Substitutions in an antibody Fv against LSm8

The target was the U6 snRNA-associated Sm-like protein LSm8 from Ustilaginomycotina.

Target sequence: MSALQQYLDQHVLVITQDGRVIVGTLRGSDAVGSIILASSVERIFSADEGVEEVPLGLYILRGDSICLVGPVDADKDKDVDWSQVMAEPIPETRHV

Starting Fv, numbered sequentially along each chain: VH: QITLKESGPTLVKPTQTLTLTCTFSGFSLEIYGGDASWIRQPPGKALEWLASITIDDEKTYNPSLKSRLTVTKDTSKNQVVLTMTNMDPVDTATYYCARALNPALDYWGQGTLVTVSS VL: DIQMTQSPSSLSTSVGDRVTITCRASQDIYRFLAWYQQKPGKAPKLLIYDATTLQSGVASRFSGSGSGTDFTFTISSLQPEDVATYFCQQLRFPPYTFGQGTKLEIK

The predicted pose of the binder on its target:
């Protein structure tokens, strides 16, 4: 039973090892931590422009590419005007 | 085995409305949700993306064709439907439906050739 | 619209040769690129997604590299069954445009 089972069918935020921020609805997970997200978007951060939300739709993330998974309050999240948010991208996690 | 099959008319007269249905087998749109796209390919020419629809019924259309296109889905029938109005001979093409995953198109239907002529 | 320019438009080479096809996007598409194979009279088949990730069930002789605007598709050792037209597709901004294709033949 995956530790992510409690988030099934909930809005989650995922941070990948290479620093991507992906938000979507968790539809499934496997024993090695791979997940399937529905209606997902990638949020692309930059210091100079607002966050771009790139639709990914149904998206599989391999467990070894995931750094963090956490729940998202969908009502509060949709109240943020991401086009006005500017921040440095999350750095890539270097493998040592 | 996931398969997709396009069905609908193969000959359409100019100005008529084309309706194509894509039926999924081996994959439930109702259970897993399905992101699907419609693509066309005129004979000997490049592929052209037409429209996409997500599990949450969000629809995206090629801007050059947006006024002519409608995409819908019926999850109870495992189907996605494309409607294209005001057909013209330049719209003669093979029309494909495809499943979108990791936004790429990982399963395609066999395609259906639609000829638009008087 | 993002234009996808493939090179070369056609290529004829020998079995066992290394094949390289490039795709250039008119603007930054990060890693949002896919490669497809299409044989005559058939639907396209997905080979590579996210620019570098091999689709399940696809032979390991196929690979993809690049990010941003410049992308490369490689067949490490051409096989007779690889005769086809190859297309890239960008997936960052609608319309999700395809390259014009590269027709691959064996001499």

All structures and binding outcomes described here were computed rather than measured.

The first candidate combined VH Asn102Met and VL Arg31Tyr. VH Asn102 had hydrogen-bonded to the backbone of target Leu58 and Ile60 and touched Tyr59, while VL Arg31 lay against target Arg20 and formed a salt bridge with Glu42. The pair was predicted to weaken binding, so the starting design remained the template. No reliable pose emerged. Lost polar contacts were a plausible cause, but neither substitution could be blamed alone.

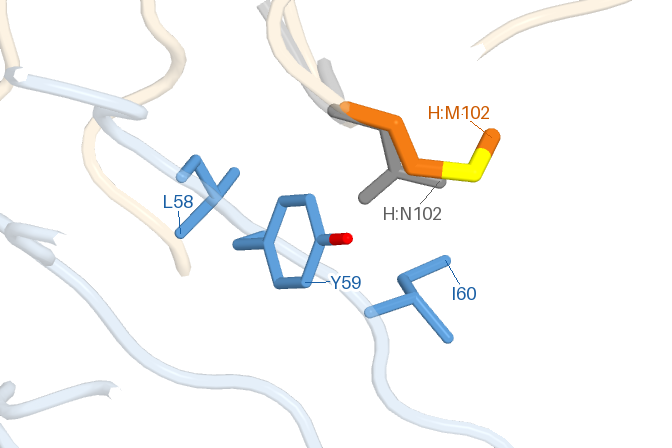
VH Asn102Met beside target Leu58, Tyr59 and Ile60, with the old side chain gray, the new one orange and target residues blue. Here and below, any dashes link polar atoms that lie close in one sampled model; the text follows the consensus of the predictions, so the two can differ.

VH Gly33Gln changed a CDR-H1 residue that had only grazed target Leu58. Computed binding went up, and this candidate became the template. The glutamine made no lasting target contact, and VH Asp35 lost its contact with target Gly57, so the contacts did not explain the gain.

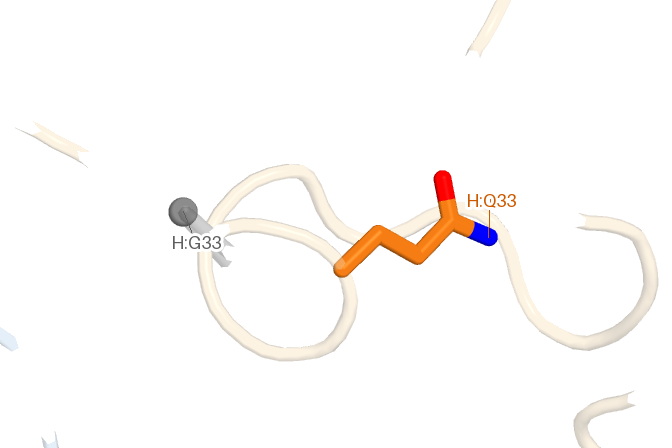
VH Gly33Gln, with the old binder laid onto the new pose and no target residue close enough to draw.

VL Asp50Ile replaced a CDR-L2 residue that had hydrogen-bonded to target Tyr59. It was predicted to be strongly deleterious and was dropped. The Fv could no longer be placed with confidence, probably in part because an isoleucine side chain cannot form that bond.

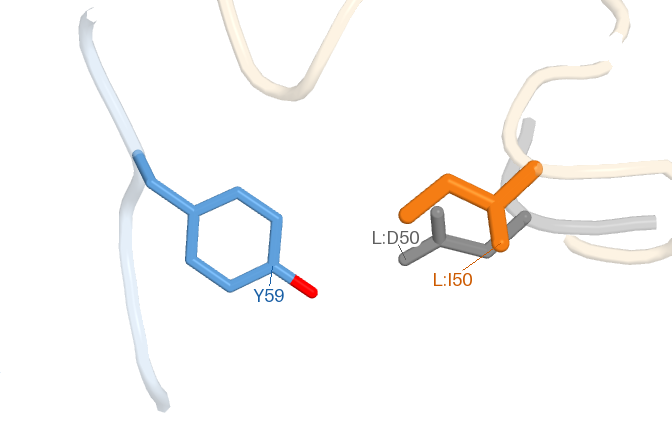
VL Asp50Ile beside target Tyr59.

In CDR-L3, VL Leu91Ala shortened a side chain that had brushed target Val54. Computed binding went down, and the leucine stayed. Alanine had no steady contact with the target. Since the original contact was so slight, the leucine may have mattered more as support for neighboring loops.

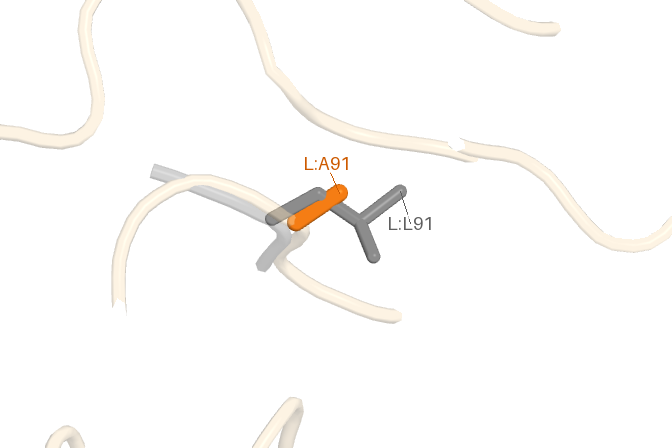
VL Leu91Ala, with no target residue close enough to draw.

VH Thr54Val exchanged a hydroxyl for a methyl group in CDR-H2, where threonine had lightly touched target Ser39. The substitution was predicted to destabilize the complex and was set aside. Valine made no steady target contact, and although VH Gln33 gained a hydrogen bond to target Arg27, VH Asp56 lost its bond to target Ser39. The threonine perhaps helped position that aspartate.

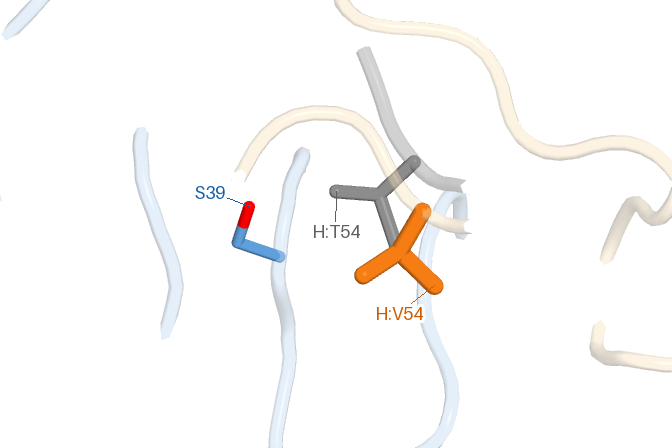
VH Thr54Val beside target Ser39.

VL Arg31Thr altered the CDR-L1 arginine, which in this template rested against target Arg20 despite their like charges. Computed binding fell sharply, so the arginine was retained. No dependable pose was found, leaving the reason uncertain. The long, charged side chain may have offered something near target Glu42 that outweighed the repulsion.

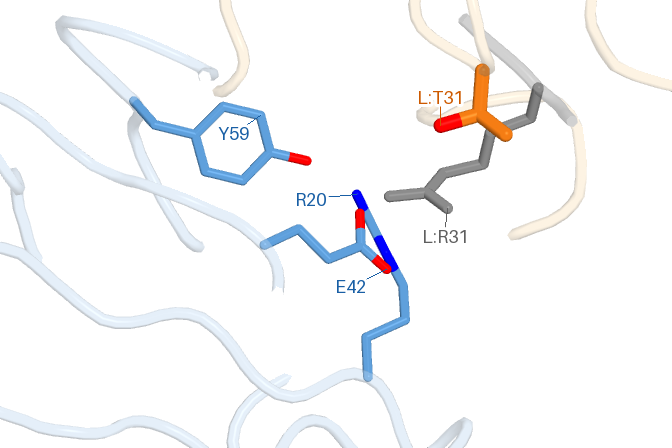
VL Arg31Thr with target Arg20, Glu42 and Tyr59.

VH Leu29Asp put a charge at a CDR-H1 position with no steady target contact. It was predicted to be beneficial and entered the template. The aspartate did not engage the target either, but VH Tyr32 now met target Ile36, VL Tyr30 hydrogen-bonded to target Glu52, and VL Phe32 reached target Glu42. Gains on both chains suggested an indirect effect on how the Fv sat.

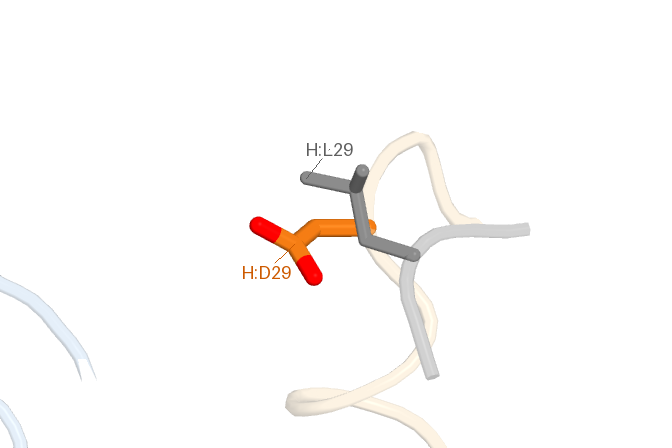
VH Leu29Asp, with no target residue near enough to show.

The next candidate paired VH Leu101Met with VL Phe32Met. The leucine had nestled against target Leu58 and Ile60, and the phenylalanine against target Glu42, Ile44, Val54 and Leu56. Together they were predicted to be neutral, and the template stood. VH Met101 kept both partners, whereas VL Met32 kept only target Val54 and Leu56. VL Tyr30 moved its hydrogen bond from target Glu52 to Glu42, VL Phe93 left target Glu52, and VL Arg92 reached target Val54. Gains and losses may have balanced.

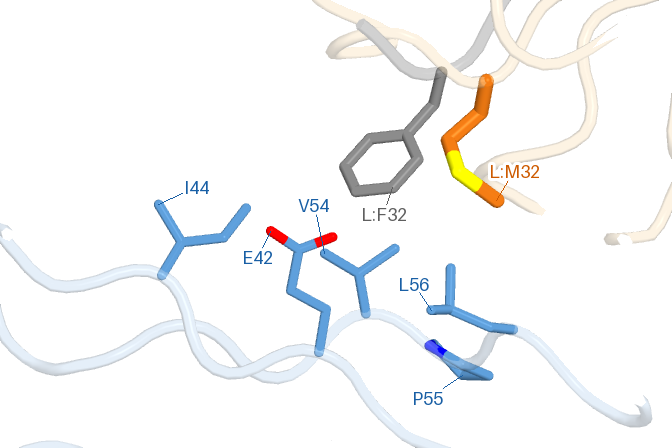
VL Phe32Met with target Glu42, Ile44, Val54, Pro55 and Leu56.

VH Asp56Leu came with VH Leu101Trp. The aspartate had formed a salt bridge with target Arg27 and a hydrogen bond with Ser39, while the leucine touched target Leu58 and Ile60. This candidate was predicted to weaken binding greatly and was discarded. VH Trp101 kept the same partners, but VH Leu56 touched only target Ala38. Elsewhere, VH Ile55 reached target Ala38 and Leu58, VH Glu58 bonded to target Ser39, and VL Phe32 lost target Glu42. The missing carboxylate, the bulky ring or both could have been responsible.

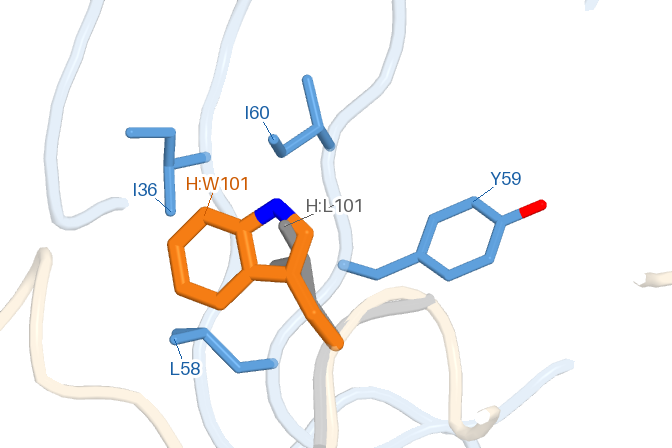
VH Leu101Trp with target Ile36, Leu58, Tyr59 and Ile60.

VH Leu101Tyr changed only that CDR-H3 leucine lying against target Leu58 and Ile60. It was predicted to be deleterious, and the template kept leucine. Tyrosine reached the same residues, but VL Tyr30 lost its hydrogen bond to target Glu52. Read alongside methionine and tryptophan, this suggested that the hydrophobic patch accommodated slim side chains better than aromatic rings.

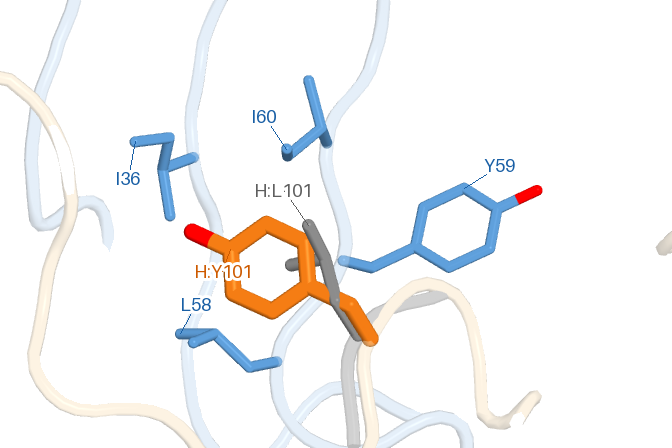
VH Leu101Tyr with target Ile36, Leu58, Tyr59 and Ile60.

VH Ile31Val trimmed a CDR-H1 side chain that had touched target Arg27 and Leu58. Computed binding hardly moved, and the substitution was not kept. Valine held on to target Arg27 alone, implying that the other contact contributed little.

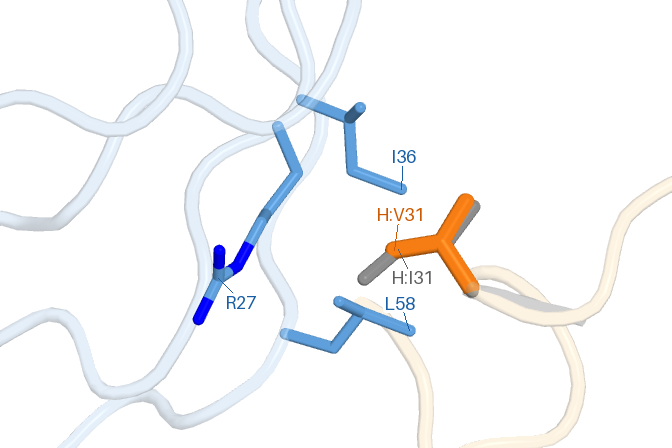
VH Ile31Val with target Arg27, Ile36 and Leu58.

VH Pro103Val replaced the CDR-H3 proline resting on target Leu56 and Tyr59. The predicted effect was neutral, leaving the template unchanged. Valine preserved both contacts, so a small nonpolar side chain seemed sufficient. VH Ile31 gained target Ile36, while VL Tyr30 lost its bond to target Glu52 and VL Phe32 lost target Glu42 and Ile44.

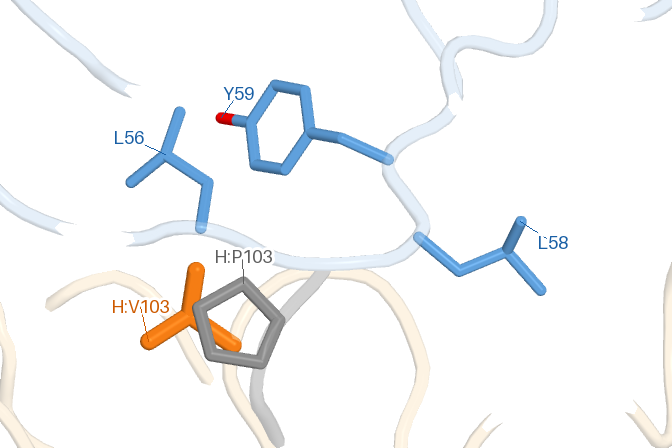
VH Pro103Val with target Leu56, Leu58 and Tyr59.

VH Asn102Leu changed the CDR-H3 asparagine that had bonded to the backbone of target Leu58 and Ile60 and leaned on Tyr59. It was predicted to destabilize the complex severely and was rejected. As with the candidate carrying methionine here, no trustworthy pose resulted. Leucine resembles asparagine in size but lacks its amide, which was probably needed to engage the target's backbone.

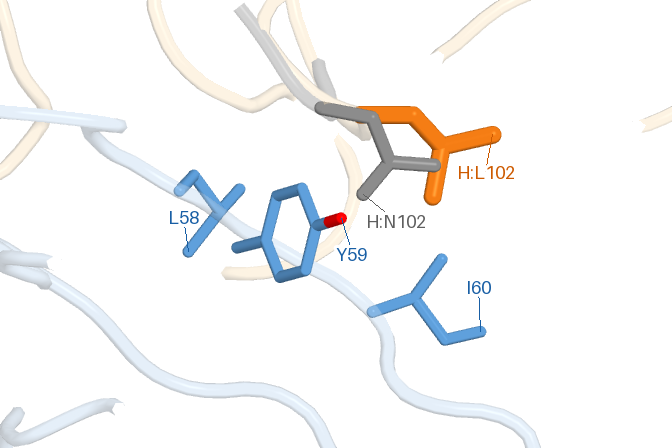
VH Asn102Leu with target Leu58, Tyr59 and Ile60.

VH Tyr32Glu and VL Phe93Lys replaced aromatic residues that had touched target Ile36 and Glu52, respectively. The pair was predicted to strengthen binding, and both joined the template. Neither new residue made steady target contact, although VH Ile55 gained target Ala38. The lysine might have complemented nearby target Glu52 at a distance, but neither substitution could be credited separately.

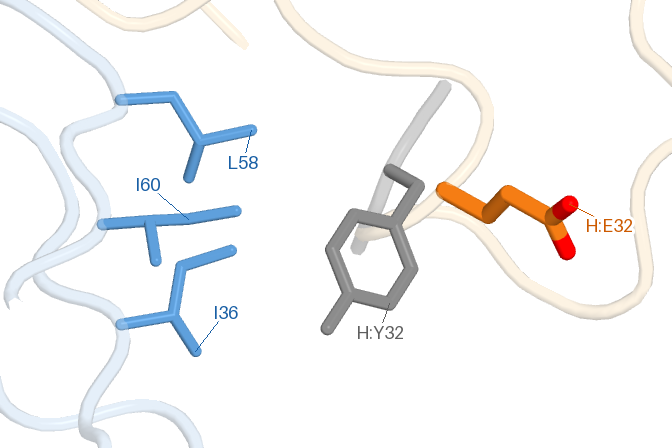
VH Tyr32Glu with target Ile36, Leu58 and Ile60.

VL Tyr30His exchanged a CDR-L1 ring that had lain against target Ile44 and hydrogen-bonded to Glu52. Computed binding stayed about level, and tyrosine was retained. Histidine kept only the contact with target Ile44, suggesting that the hydrogen bond was dispensable.

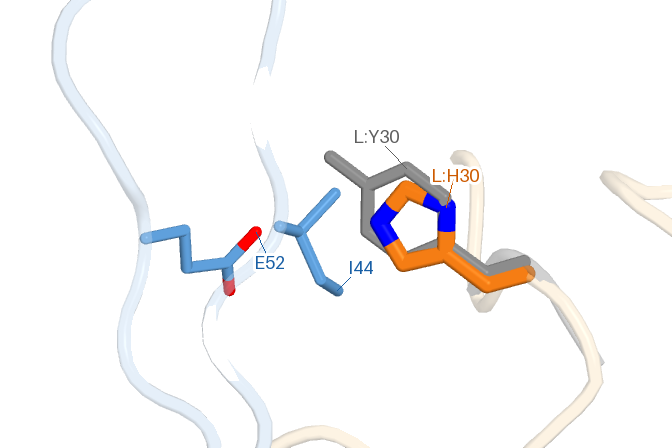
VL Tyr30His with target Ile44 and Glu52.

The best design carried VH Leu29Asp, VH Tyr32Glu, VH Gly33Gln and VL Phe93Lys, and its predicted binding was far better than that of the starting Fv.

Its sequence was: VH: QITLKESGPTLVKPTQTLTLTCTFSGFSDEIEQGDASWIRQPPGKALEWLASITIDDEKTYNPSLKSRLTVTKDTSKNQVVLTMTNMDPVDTATYYCARALNPALDYWGQGTLVTVSS VL: DIQMTQSPSSLSTSVGDRVTITCRASQDIYRFLAWYQQKPGKAPKLLIYDATTLQSGVASRFSGSGSGTDFTFTISSLQPEDVATYFCQQLRKPPYTFGQGTKLEIK

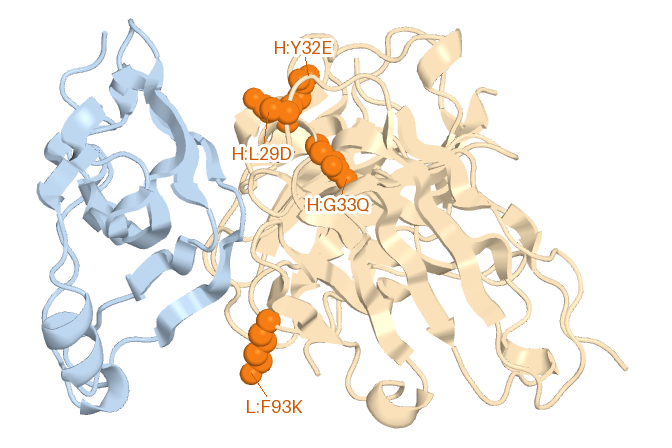
The whole final complex, with the target pale blue, the binder pale orange and side chains that differ from the start as orange spheres.

Overall, the predictions favored a binder that met target residues Leu56 to Ile60 with both hydrogen bonds and compact nonpolar groups. The clearest preferences were for the amide of VH Asn102 against the target backbone, the carboxylate of VL Asp50 at target Tyr59, and VL Arg31, despite its nearness to target Arg20. A slim hydrophobic residue suited VH position 101, and proline or valine suited VH position 103. Around this center, VH Asp56 paired with target Arg27 and Ser39, and VL Phe32 covered target Ile44, Val54 and Leu56, though neither was varied alone. VH Asp35 bonded to the backbone of target Leu58 and VL Arg92 paired with target Glu52, but neither was tested.

The predictions disfavored nonpolar replacements for the central hydrogen-bonding residues, aromatic bulk at VH position 101, and the substitutions tried at VH Thr54 and VL Leu91, light as their contacts were. They favored polar or charged residues at VH positions 29 and 33 and, as a pair, at VH 32 and VL 93, even though none of these held the target directly in the best design.